Mutational analysis of a nanobody against a LytTR family regulator

The target is a LytTR family transcriptional regulator from Bacteroidota, possibly a single domain of the protein. The binder is a 124-residue nanobody, numbered sequentially along its chain. All structures and binding outcomes here are computed, not measured.

Target sequence: MEESPNNTLKPIVLKTSVGFIFYDYIEVIMCCADGNNTIVFTTLKESSVKILHRISYIEKKYQNEKFLRCHKSYMINLVYLEKLLVKTHQAQLKGGYTVPLSNDCWRKLRNLTETSI

Starting nanobody: QVKLEESGGGLVQAGGSLRLSCAASERTDSIKTMAWFRQAPGAEREFVAVINLSDGSTYYADSVKGRFTISRDNAKVTVYLQMNNLKREDTAVYFCAVSEHGPLRSAPKHYKYWGQGTQVTVSS

Co-folded model of the target and the binder:
């Protein structure tokens, strides 16, 4: 019997100033627009990394993941969604992140919570 | 490198008010968020409030919600913490912190630059 090597590259591949960085879906908490670039926040020791792509590029490339473009400046991983803040229309994520939600995204997320109950 | 100056601390009776301010020593477009933390003797540093300097969005710790208001002065990189209806539990050293990133973050580890702190003491 032979152990299968676990040599598959992590599925999220993002360009940095020095090369390419690889993430599993679960390692990415959220993204934040930074001019023409994106800051990716992770669960790893290097908790933020500058990516040489616009947030819209990353959104389109990974549209089949559970990432939600919740605001013109923010994209979140729904696995980390912890709270929806009713008064301010904000999402709070595990790890201590709070981001605004566009009106469309607020309605989508609120409707999901109502369906689950 | 950013130097932060807190002011406005002092002694106040319970139910009273104080207004803290925090100014960056240099104007820099790289500062995106500014936050207040506090630390009572023998306790860990606790999140109080944070503001995004670009869009004005805010987030508050549950313990201060409705009593404290964070605000900004965009002409200077300066934030204020209006503290109303102060309680003995609010006694602490209050620290200003800044971040280069836009998300409102409530953990101290996310902040690179810190002020020296200003003492707030609430007497009964």

The site lies mostly on target β-strands. It includes a largely nonpolar group (Met30, Cys32, Ile39, Phe41 and Tyr74) and a stretch from Gln90 to Val99, with Leu85 nearby. The nanobody approaches it with CDR3 and part of CDR2.

Variant 1. Asn52Phe changes a CDR2 residue that only grazes target Tyr74. The mutation pushes predicted binding sharply downward and is dropped. No reliable pose emerges, so contacts cannot explain the loss, though the ring may be too bulky here.

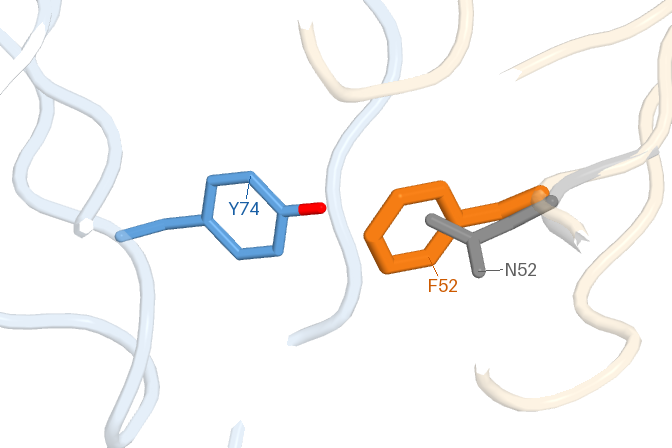
Asn52Phe near target Tyr74, overlaid on the earlier pose, with the old side chain gray, the new one orange and target residues blue. These views use one predicted model apiece and draw its polar contacts as dashes; the text follows the consensus of the predictions, so the two can differ.

Variant 2. Ser57Thr and Tyr59Met both fall in CDR2. Ser57 brushes target Gln90, while Tyr59 lies against target Leu85 and Thr98 and hydrogen-bonds to Gln92. The pair is predicted to make the binder far less potent and is not kept. The complex cannot be modelled with confidence. Methionine lacks tyrosine's ring and hydroxyl, a plausible cost, but the mutations are not separated.

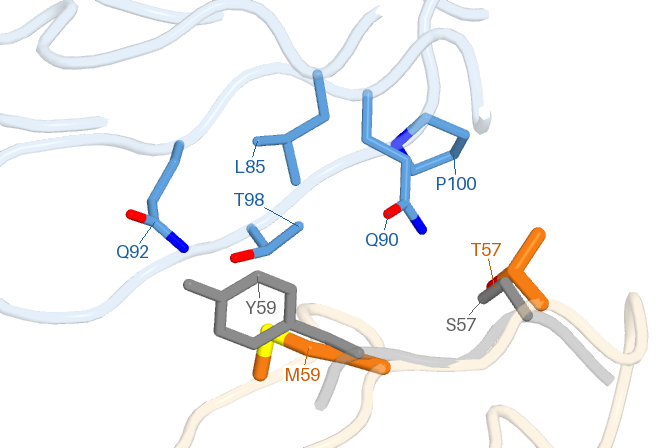
Ser57Thr and Tyr59Met with target Leu85, Gln90, Gln92 and Thr98.

Variant 3. Pro103Lys and Ser106Tyr alter CDR3. Pro103 nestles among target Met30, Cys32, Phe41 and Tyr74, and Ser106 pairs its backbone with target Gly96. This variant is expected to bind far less tightly than the starting design, which stays in place. No dependable pose is found. A charge would probably suit proline's nonpolar surroundings poorly, although the bulky tyrosine may also interfere.

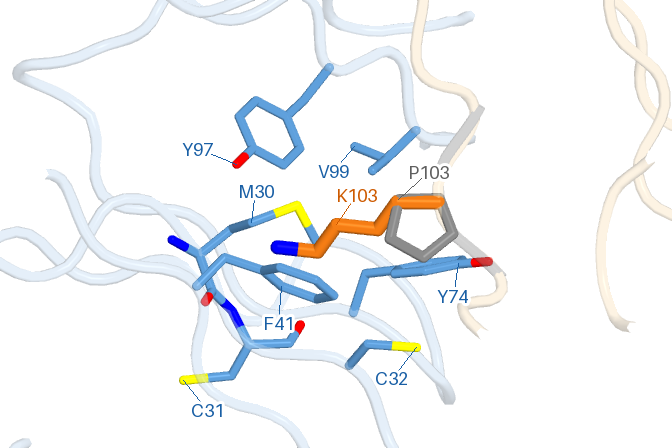
Pro103Lys overlaid on the earlier pose, among target Met30, Cys32, Phe41 and Tyr74.

Variant 4. Thr58Ile changes a CDR2 residue whose backbone hydrogen-bonds to target Gln90, and Arg105Lys a CDR3 residue resting on target Tyr97. Together they move predicted binding upward, giving the best design so far. Both contacts persist, so they do not account for the gain, and neither mutation can be credited alone.

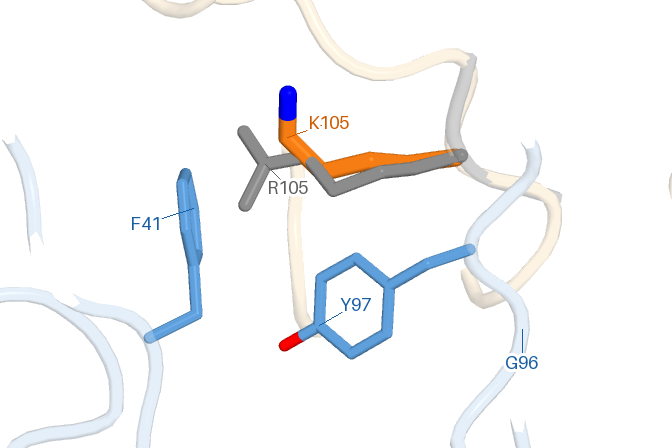
Arg105Lys with target Phe41, Gly96 and Tyr97.

Variant 5. His101Tyr and Ala107Leu enlarge two CDR3 side chains. His101 sits against target Ile39 and Phe41, while Ala107 scarcely reaches target Gly95 and Gly96. The model suggests a more potent binder than variant 4, and both mutations are carried forward. Tyr101 keeps histidine's partners, and Leu107 now rests on Gly96. The larger side chains may bury more surface, though their individual shares are unknown.

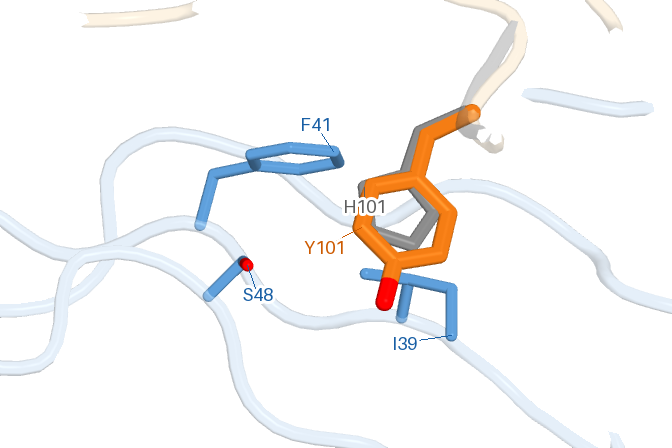
His101Tyr with target Ile39, Phe41 and Ser48.

Variant 6. Gly102Val and Leu104Asn flank Pro103. The Gly102 backbone hydrogen-bonds to target Tyr74, and Leu104 both pairs its backbone with target Thr98 and packs against it. The variant is predicted to bind much less tightly than variant 5 and is set aside. Val102 touches target Cys32 and Tyr74 but loses the hydrogen bond, while Asn104 keeps only the backbone pairing. Binder Leu107 leaves Gly96, and binder Asp62 gains a salt bridge to target Lys83. The losses probably outweigh the new contacts.

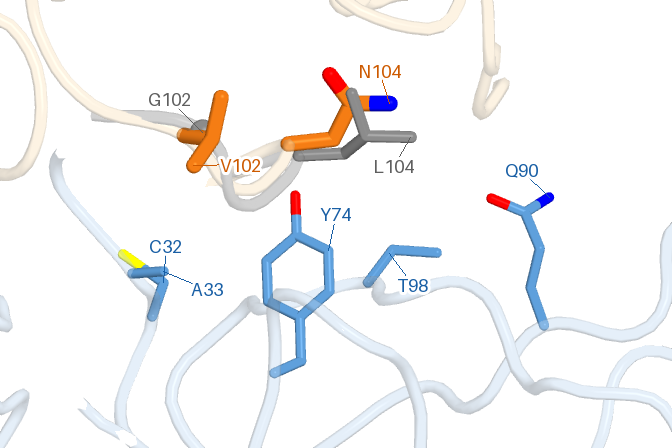
Gly102Val and Leu104Asn with target Cys32, Tyr74 and Thr98.

Variant 7. Lys105Leu removes the charge from the side chain lying on target Tyr97. This drives predicted binding upward, and the variant becomes the best design so far. Leu105 stays on Tyr97, where a nonpolar side chain plausibly suits the aromatic ring better. Elsewhere, binder Lys32 in CDR1 forms a salt bridge with target Asp34, and Tyr101 gains packing and a hydrogen bond with target Ser48. Part of the benefit may therefore be indirect.

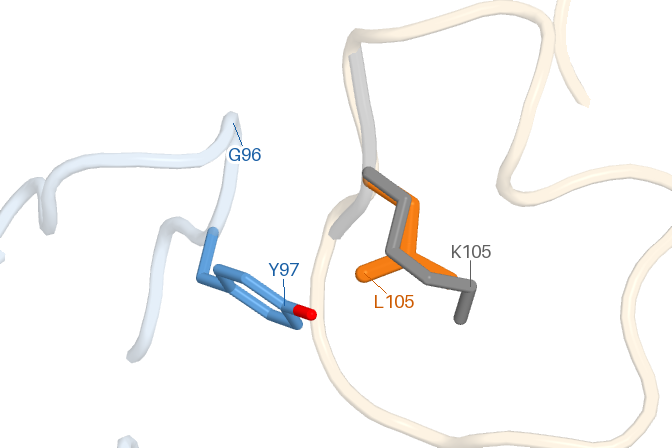
Lys105Leu with target Gly96 and Tyr97.

Variant 8. Tyr101Phe removes the hydroxyl from a residue that contacts target Ile39, Phe41 and Ser48 and hydrogen-bonds to the last. Predicted potency is about equal to that of variant 7, which is retained. Phe101 keeps the packing without the hydrogen bond, suggesting that the ring matters more than the hydroxyl.

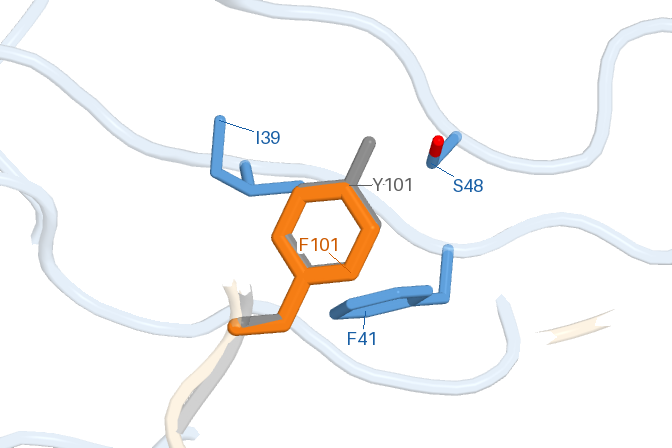
Tyr101Phe with target Ile39, Phe41 and Ser48.

Variant 9. Leu104Ile and Leu107Met replace leucines that rest on target Thr98 and on target Gly95 and Gly96, respectively. The variant is expected to bind far more weakly than the best design so far and is discarded. Ile104 preserves the packing and backbone pairing, but Met107 hardly meets the glycines. The binder also loses the Lys32 salt bridge, the Ile58 hydrogen bond and Tyr59's packing on Thr98. Isoleucine's branching near the backbone may shift the pose, but its effect is not isolated.

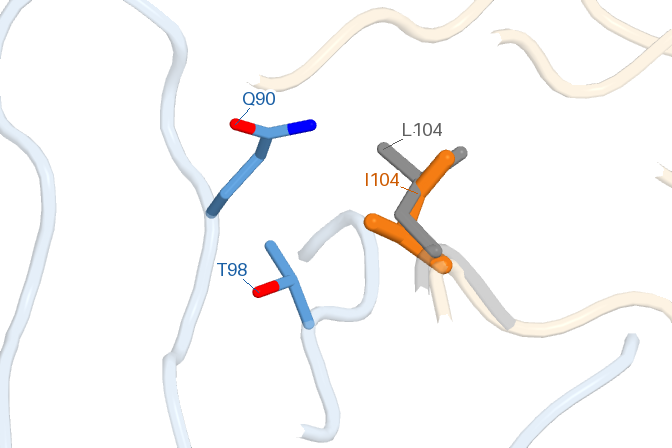
Leu104Ile with target Gln90 and Thr98.

Variant 10. Leu107Phe puts a ring in place of the leucine covering target Gly95 and Gly96. Predicted binding goes essentially nowhere, and leucine stays. Phe107 covers the same glycines, which may offer too little surface to reward a larger side chain.

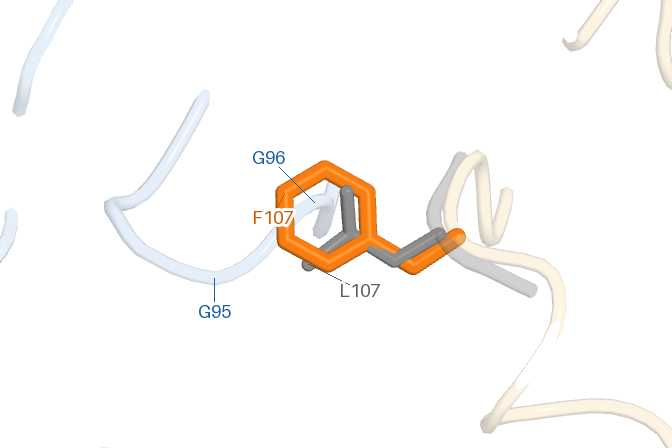
Leu107Phe with target Gly95 and Gly96.

Variant 11. Pro103Ala is combined with His110Leu. Pro103 now touches target Val99 as well as Met30, Cys32, Phe41 and Tyr74. His110 lies on target Tyr97 and hydrogen-bonds to the Gly95 backbone. The pair is computed to leave the binder much less potent and is not adopted. Ala103 reaches only Met30, and Leu110 keeps Tyr97 but loses the hydrogen bond. The underfilled pocket is a likely cause, though either mutation could contribute.

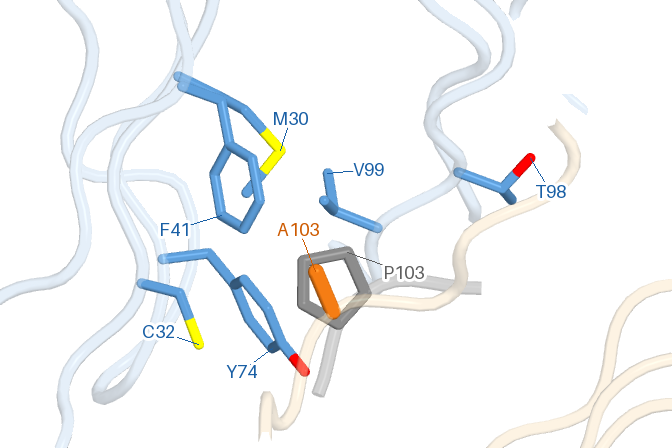
Pro103Ala with target Met30, Cys32, Phe41, Tyr74 and Val99.

Variant 12. Tyr59Trp enlarges the ring that contacts target Leu85, Gln92 and Thr98, and Pro103Asn puts an amide into the pocket around target Met30 and Phe41. The variant is predicted to bind far less tightly than variant 7 and goes no further. Its pose is too uncertain to interpret. Crowding at 59, or added polarity and lost rigidity at 103, could be responsible.

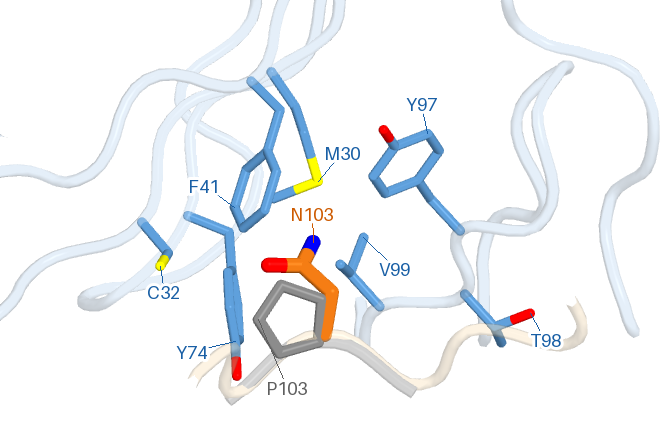
Pro103Asn overlaid on the earlier pose, among target Met30, Cys32, Phe41, Tyr74 and Val99.

Variant 13. Tyr59His and Tyr101Lys replace two tyrosines, the first against target Leu85, Gln92 and Thr98, the second against target Ile39, Phe41 and Ser48. The pair lowers predicted binding and is not carried forward. The hydrogen bonds to Gln92 and Ser48 survive, but His59 no longer packs against Leu85 or Gln92, and Lys101 packs only on Phe41. Pro103 also loses Val99. Hydrogen bonds apparently cannot make up for the reduced packing.

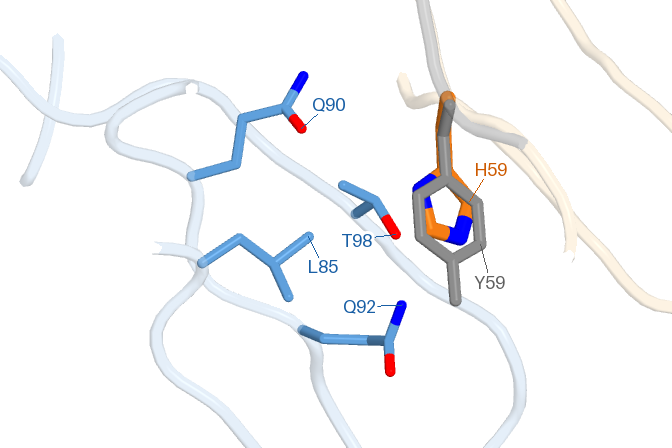
Tyr59His with target Leu85, Gln92 and Thr98.

Variant 14. Gly102Gln adds a side chain where the backbone bonds to target Tyr74, and Leu105Thr shortens the one on target Tyr97. The binder is predicted to be far less potent, so variant 7 stands. Both contacts remain, and Gln102 also touches target Cys32. However, the Lys32 salt bridge, Pro103's contact with Val99 and His110's hydrogen bond all disappear. A side chain at 102 may displace the loop, although threonine could also cover Tyr97 less well.

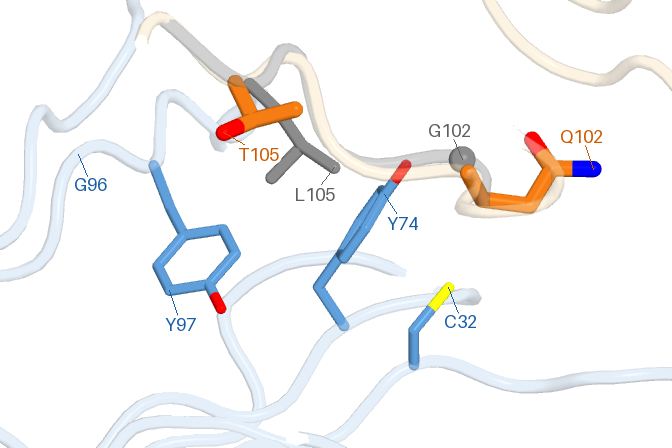
Gly102Gln and Leu105Thr with target Cys32, Tyr74 and Tyr97.

Variant 15. Leu105Phe makes the residue on target Tyr97 aromatic. The variant is expected to bind about as tightly as the best design so far, and leucine is kept. Phe105 reaches target Phe41 as well as Tyr97, but Tyr101 loses its hydrogen bond to Ser48 and Ser106 loses one to the Gly96 backbone. These changes may roughly cancel.

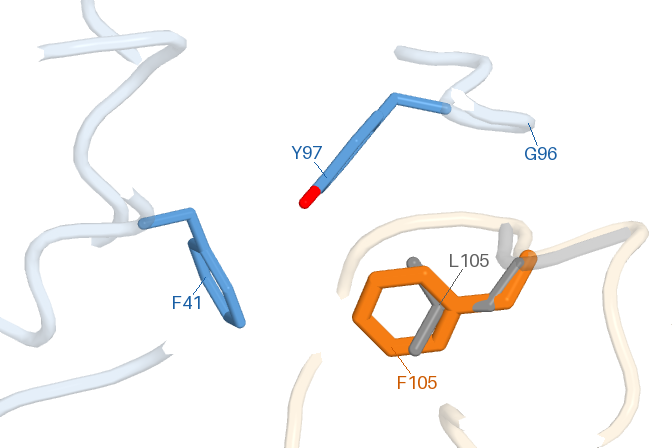
Leu105Phe with target Phe41, Gly96 and Tyr97.

Variant 16. Ile58Thr restores the original residue where the backbone bonds to target Gln90, and Leu107Glu places a charge at target Gly95 and Gly96. Predicted binding hardly moves, and neither mutation is adopted. Thr58 keeps the backbone bond, while Glu107 only skims Gly95. Leu105 and His110 gain contact with target Phe41, and His110 loses its hydrogen bond. Positions 58 and 107 appear tolerant, unless opposing effects offset each other.

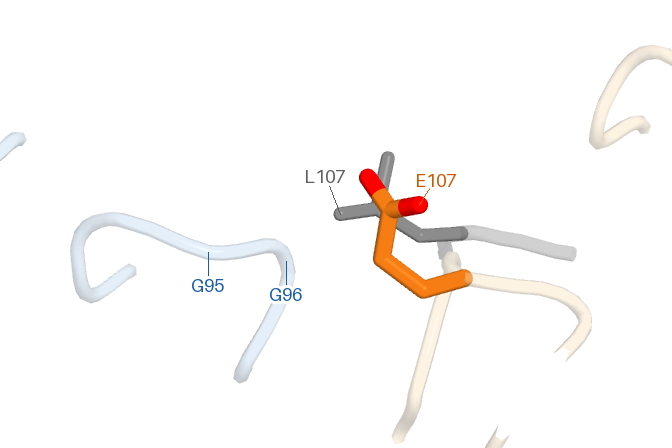
Leu107Glu with target Gly95 and Gly96.

Variant 7 is the best design overall, carrying Thr58Ile, His101Tyr, Arg105Leu and Ala107Leu relative to the start. It is predicted to bind far better than the starting nanobody, and its interface is modelled with confidence.

Final nanobody: QVKLEESGGGLVQAGGSLRLSCAASERTDSIKTMAWFRQAPGAEREFVAVINLSDGSIYYADSVKGRFTISRDNAKVTVYLQMNNLKREDTAVYFCAVSEYGPLLSLPKHYKYWGQGTQVTVSS

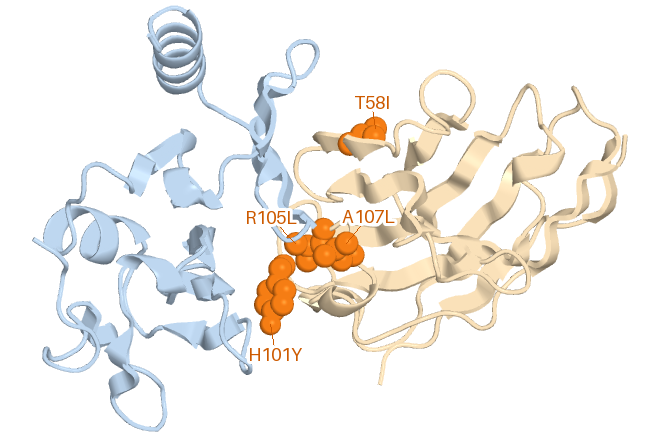
The final complex, with the target pale blue, the binder pale orange and the side chains that differ from the start as orange spheres.

The predictions favor a CDR3 that pairs its backbone with target Thr98 and Gly96, through binder positions 104 and 106, while covering the neighbouring nonpolar surface. Position 101 suits an aromatic ring, tyrosine or phenylalanine, against target Ile39 and Phe41. Position 105 suits leucine or phenylalanine on target Tyr97, in preference to lysine. Binder Pro103 fills the pocket of target Met30, Cys32, Phe41, Tyr74 and Val99, and CDR2 Tyr59 covers target Leu85, Gln92 and Thr98. Binder Lys32 and His110 add polar contacts with target Asp34 and Gly95, while positions 58 and 107 seem more permissive.

The predictions favor leaving binder Tyr59, Gly102, Pro103 and Leu104 intact, since every variant that changes one fares worse, although always alongside a second mutation. They also argue against phenylalanine at 52 and, less directly, against side chains at 102, small or polar replacements at 103, and lysine at 101.